A binder for this site on a class I cytochrome c had to cover a nonpolar patch while accommodating the charges around it. Methionine, proline, alanine, leucine and valine side chains lay across the target's helices and loops, interspersed with a glutamate and several lysines that would be costly to bury without polar partners.

Target sequence: MKKFSGILFAACAFTFSAPMVQADGAAVFQTCVECHGANAEKAAMGKSQVIKGWSSSQVVDALTGYKAGTYGGPMKALMKVQVDKLDESSIQAVADYIAGL

Starting minibinder, 80 residues: PSSLTRLVMSMTREKVVEVTRQFIAVIEDGIDQDPPRIRRGKEARLVALRRILRVADLVPVEALQAELARQMHAYPRLLQ

A model of the two together, with the target as the first chain:
């Protein structure tokens, strides 16, 4: 009877080294601060809902809705211009950032 | 330039017109119940915004963008 006691590991030590284009939620949010406030505390143009305290999923749903044209208040055309510049990962990143305020 | 100004400068003529119409409606909402100083300030904003619509096809889009950005910056200061 033969035993193979190999302690040789094929290192699966390579991680994917693909370049990560990772959205920076804080950086994305800087474009929102003028209207929404640095802590998301302001009603934009005096008319938007205050988004401080929103969950990440609430923010994702709202931004996705602006992009689709199916959500928004009286200034939705302006918000759509802003959100149209964001890809899905940027939407998620800014939503997570806002939720953590 | 501010992030609001950069956003407005990225807009097409058609989007400037659409946003201007929505902004007029925002300003007009409730204007009759405003104190006189606020109402007068709102009326000055409305004159400028309605002019954007009147000249929308007559001037370069850059002129429309600049005026819209100017009014969008002035409006929150009025409300303070």
């Amino acid at each position: 009877m033969k035993k193979f006691s190999g302690i040789l590991f094929a290192a699966c030590a390579f991680t994917f080294s693909a370049p990560m284009v990772q959205a920076d939620g804080a950086a994305v949010f800087q474009t929102c601060v003028e209207c929404h406030g640095a802590n998301a505390e302001k009603a934009a143009m005096g008319k938007s809902q205050v988004i401080k305290g929103w969950s990440s999923s609430q923010v994702v749903d709202a931004l996705t809705g602006y992009k689709a044209g199916t959500y928004g208040g009286p200034m939705k055309a302006l918000m759509k211009v802003q959100v149209d510049k964001l890809d899905e990962s940027s939407i998620q990143a800014v939503a997570d950032y806002i939720a953590g305020l | 330039p501010s992030s609001l100004t950069r956003l407005v400068m990225s807009m097409t003529r058609e989007k400037v017109v659409e946003v201007t119409r929505q902004f007029i409606a925002v300003i007009e909402d409730g204007i009759d119940q405003d104190p006189p100083r606020i109402r007068r300030g709102k009326e000055a904003r409305l004159v400028a915004l309605r002019r954007i619509l009147r000249v929308a096809d007559l001037v370069p889009v850059e002129a429309l963008q600049a005026e819209l950005a100017r009014q969008m910056h002035a409006y929150p200061r009025l409300l303070q």

The binder's helix 1 reached from target Glu34 to Lys85, helix 2 lay against the target stretch from Pro74 to Val81, and helix 4 met target Glu34, Met45 and Leu78. Nothing was measured experimentally; all structures and binding effects were computed. Each step made one swap in the best design so far, called the reference.

## Step 1: M11F

I'd call M11F a heavy loser for predicted binding. Binder Met11, in the loop after helix 1, had rested against target Val81. The phenylalanine variant could not be placed reliably on the target, so its contacts were unknown. A rigid ring may not have fitted where a flexible chain had, and Met11 stayed.

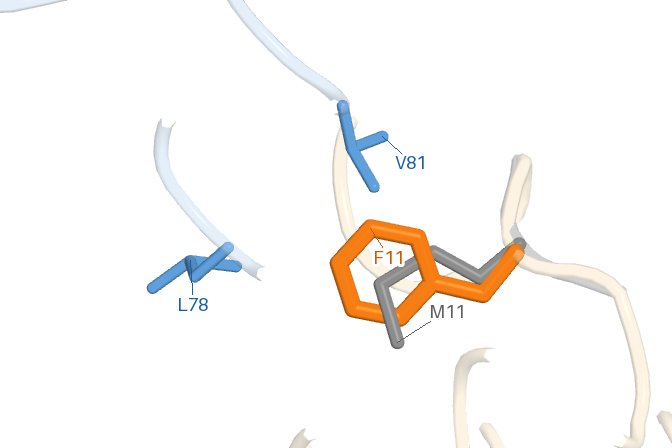
M11F laid onto the earlier design's pose, with the old side chain in gray, the new one in orange, and target Leu78 and Val81 in blue. In every panel, a dashed line is a polar contact in that particular model; the description keeps to bonds found in a majority of the models.

## Step 2: V26M

V26M gave a binder predicted to be tighter than the reference. On helix 2, both valine and methionine touched target Lys47, Pro74 and Met75, while binder Asp29 lost its salt bridge to Lys47. The longer, pliable side chain perhaps fitted these loops closely enough to outweigh that loss. Met26 was carried forward.

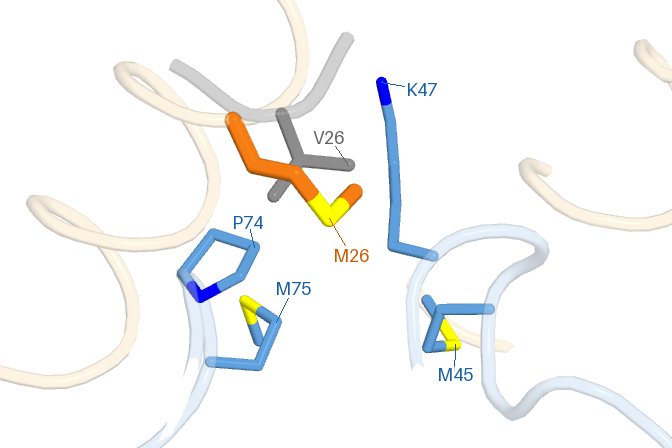
V26M beside target Met45, Lys47, Pro74 and Met75.

## Step 3: I24T

For I24T, the computed call was better binding. Neither isoleucine nor the smaller, more polar threonine at this helix 2 position made lasting contact with the target, so the contacts did not explain the gain. Thr24 joined the reference.

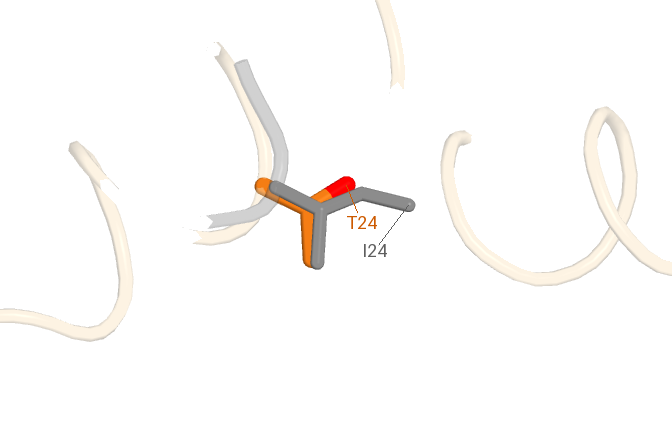
I24T, with no target residue near enough to draw.

## Step 4: M26F

Predicted affinity after M26F stood far below that of the reference. Binder Met26 by now touched target Met45 as well as Lys47, Pro74 and Met75. Phenylalanine kept those partners and added a backbone hydrogen bond to Lys47, so the contacts alone gave no reason for the drop. The broad ring may have suited the loops poorly, and Met26 was retained.

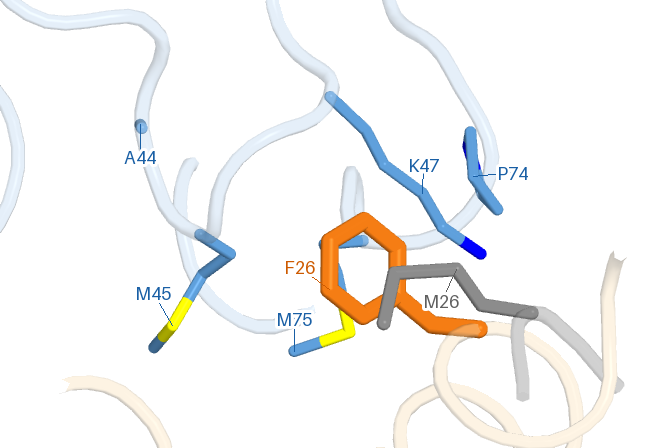
M26F among target Ala44, Met45, Lys47, Pro74 and Met75.

## Step 5: S10A

The sequence containing S10A was predicted to bind more loosely. Ser10, on binder helix 1, had hydrogen-bonded to target Lys85, whereas alanine, lacking the hydroxyl, made no persistent contact. Losing that polar link was the likely cost, and the swap was dropped.

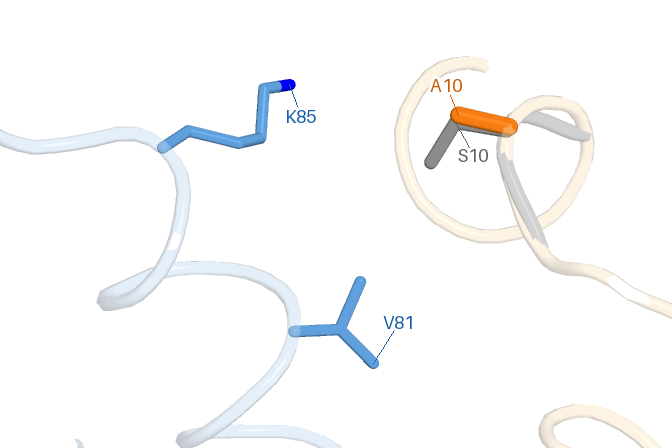
S10A near target Val81 and Lys85.

## Step 6: L7I

When it came to L7I, modelled binding got worse. Leu7, on binder helix 1, had nestled among target Leu78, Val81, Gln82 and Lys85; isoleucine reached only Val81 and Gln82. Binder Leu4 picked up target Leu78, but binder Met26 lost target Met45. Moving the branch point toward the backbone apparently spoiled the fit despite an unchanged size, and Leu7 stayed.

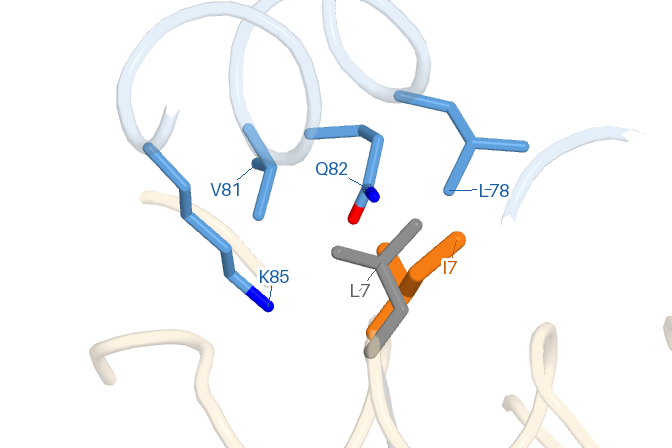
L7I facing target Leu78, Val81, Gln82 and Lys85.

## Step 7: M72I

I'd call M72I a predicted loser for binding. On helix 4, methionine had touched target Leu78, while isoleucine touched target Met45 instead. Binder Leu7 also lost Leu78, and binder Ser3 lost its backbone hydrogen bond to target Glu34. Methionine's reach may therefore have helped seat helix 1, and it was kept.

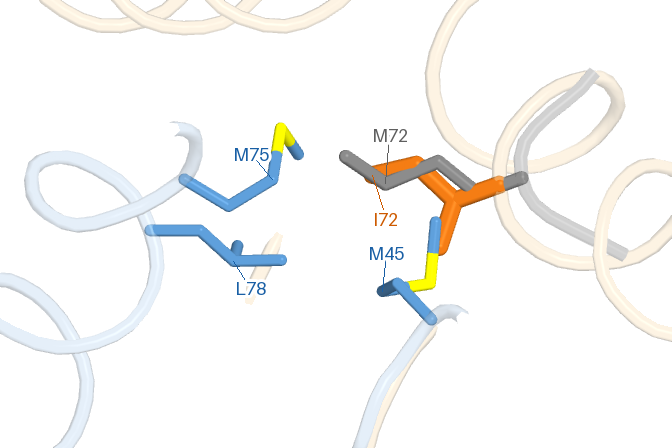
M72I with target Met45, Met75 and Leu78.

## Step 8: S3D

S3D left the binder likely much looser than the reference, by computation. Near the start of helix 1, aspartate preserved serine's backbone hydrogen bond to target Glu34 and also leaned on target Thr31. However, it put a negative charge near Glu34, making repulsion a plausible cause. Ser3 remained.

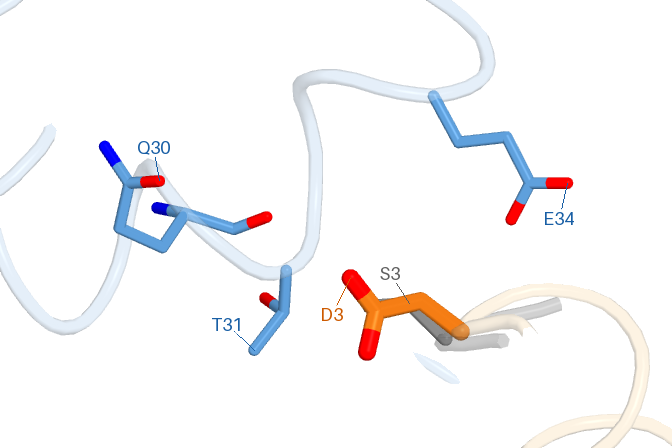
S3D near target Gln30, Thr31 and Glu34.

## Step 9: L4I

On L4I, the computed verdict was worse binding. This helix 1 residue kept its backbone hydrogen bond to target Glu34 and gained packing against Glu34 and Cys35. The added contacts did not account for the loss, though isoleucine's lower preference for helices might have contributed. The swap was discarded.

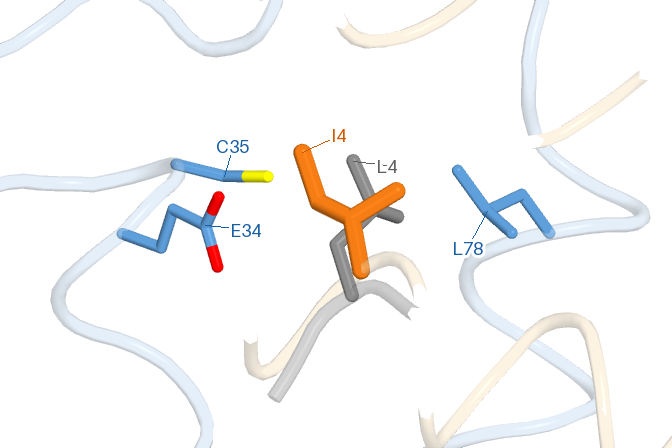
L4I beside target Glu34, Cys35 and Leu78.

## Step 10: L7Y

Expected affinity after L7Y fell far below that of the reference. Binder Leu7 had fitted against target Leu78, Val81, Gln82 and Lys85, but tyrosine yielded no trustworthy bound arrangement. Together with L7I, this suggested a spot sensitive to both shape and size. Leucine again stayed.

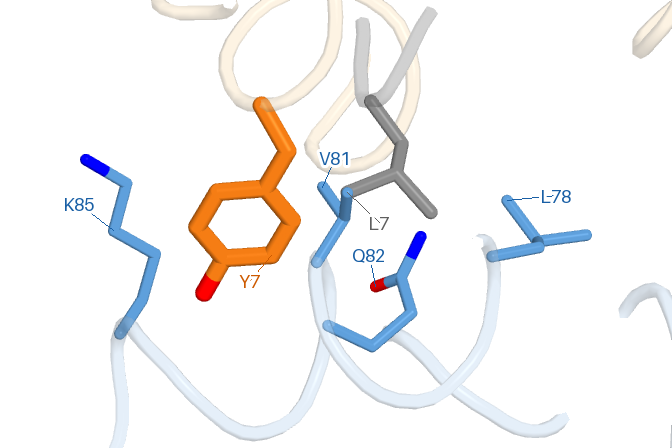
L7Y with target Leu78, Val81, Gln82 and Lys85.

## Step 11: Q22E

The sequence containing Q22E bound more tightly in the prediction. Gln22, on binder helix 2, had touched target Ala77 and hydrogen-bonded to the backbone of Lys76 and Ala77. Glutamate extended that bonding to Leu78 and packed along Pro74 through Ala77, although binder Phe23 lost target Met45.

The first turn of a helix exposes backbone NH groups and carries a partial positive charge, so the carboxylate probably capped this target helix better than the amide had. Glu22 was carried forward.

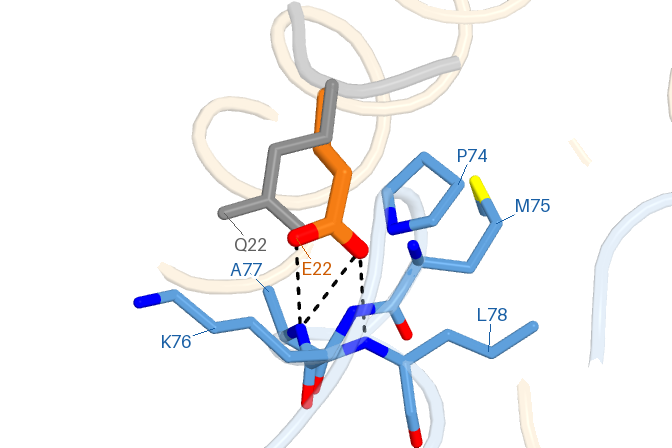
Q22E against target Pro74, Met75, Lys76, Ala77 and Leu78.

## Step 12: D57N

With D57N, predicted binding stayed about where it was. Neither residue at this helix 3 position engaged the target steadily, which was consistent with the lost charge mattering little. The reference kept Asp57.

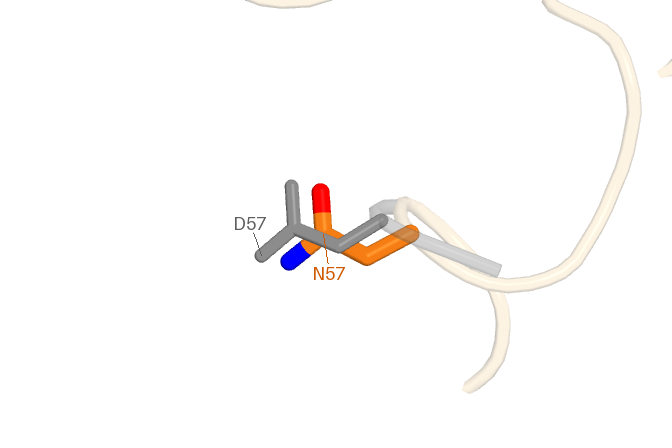
D57N, with no target residue close enough to show.

## Step 13: P76M

I'd call P76M a winner for predicted binding. Pro76, on binder helix 4, had only grazed target Met45, whereas methionine settled against both Met45 and Glu34. Its longer reach probably helped, and replacing proline may also have steadied the helix. Met76 entered the reference.

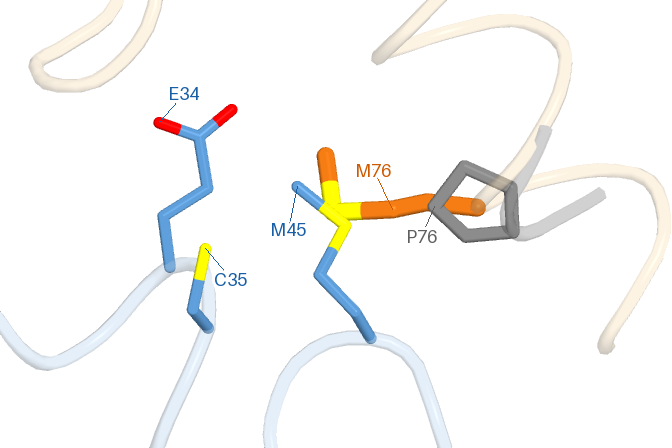
P76M beside target Glu34, Cys35 and Met45.

## Step 14: M26Q

M26Q produced a binder expected to be far looser than the reference. Glutamine held on to target Pro74 and Met75 but lost Met45 and Lys47. Binder Phe23 regained Met45, and binder Asp29 formed a salt bridge and a backbone hydrogen bond with Lys47, without making up the difference. Glutamine resembles methionine in length, so polarity was the likely problem. Met26 stayed.

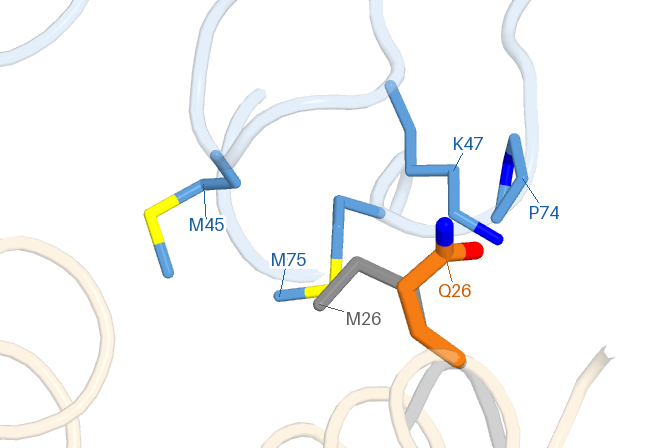
M26Q among target Met45, Lys47, Pro74 and Met75.

## Step 15: Y75H

For Y75H, the computed call was no real difference. On helix 4, tyrosine's packing against target Met45 gave way to a histidine hydrogen bond with that residue's backbone. Binder Asp29 also gained a salt bridge and a backbone hydrogen bond to target Lys47. These changes may have roughly cancelled, and Tyr75 was retained.

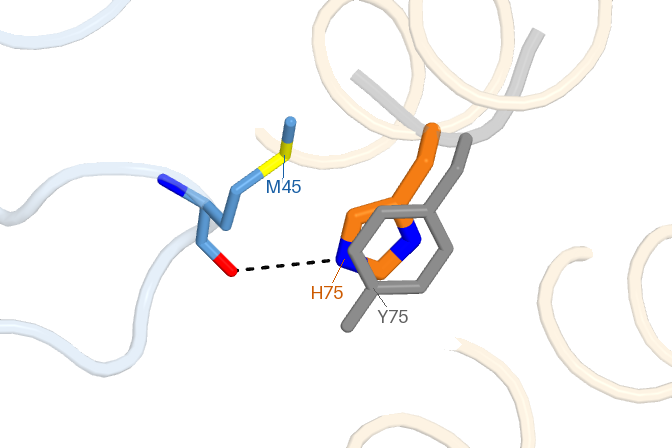
Y75H next to target Met45.

## Step 16: A63E

Predicted affinity after A63E stood about level with that of the reference. Although on helix 4, neither alanine nor glutamate had a stable target partner, so the added charge presumably had little to act on. Ala63 remained.

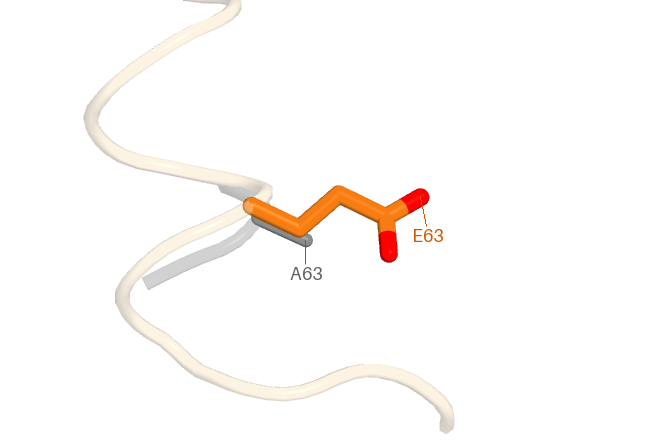
A63E, with no target residue within drawing range.

## What the target favored

The best design combined V26M+I24T+Q22E+P76M and was predicted to bind far better than the start, with a confidently modelled interface.

Final sequence: PSSLTRLVMSMTREKVVEVTREFTAMIEDGIDQDPPRIRRGKEARLVALRRILRVADLVPVEALQAELARQMHAYMRLLQ

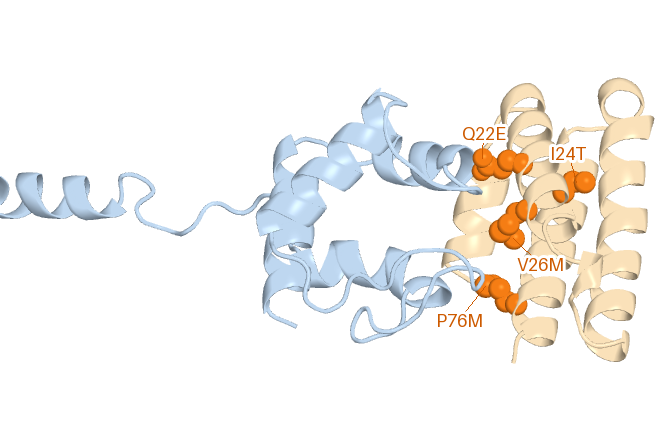
The final complex, with the target in pale blue, the binder in pale orange, and side chains that differ from the start as orange spheres.

The predictions favored nonpolar side chains of particular shapes: leucine at binder position 7 against the target helix bearing Leu78 and Val81, and flexible methionines at binder positions 11, 26, 72 and 76, which together covered target Met45, Met75, Leu78 and Val81. Among polar contacts, they favored binder Glu22 against the target backbone from Lys76 to Leu78, and binder Ser10 beside target Lys85. Binder Ser2, Ser3, Leu4 and His73 supplied hydrogen bonds to target Glu34. Binder Thr24 was preferred for no evident reason, while positions 57, 63 and 75 tolerated the swaps tried.

In the binder, the predictions argued against the aromatic rings tried at positions 7, 11 and 26, isoleucine at 4, 7 and 72, a polar amide at 26, removal of the hydroxyl at 10, and a negative charge at 3, beside target Glu34.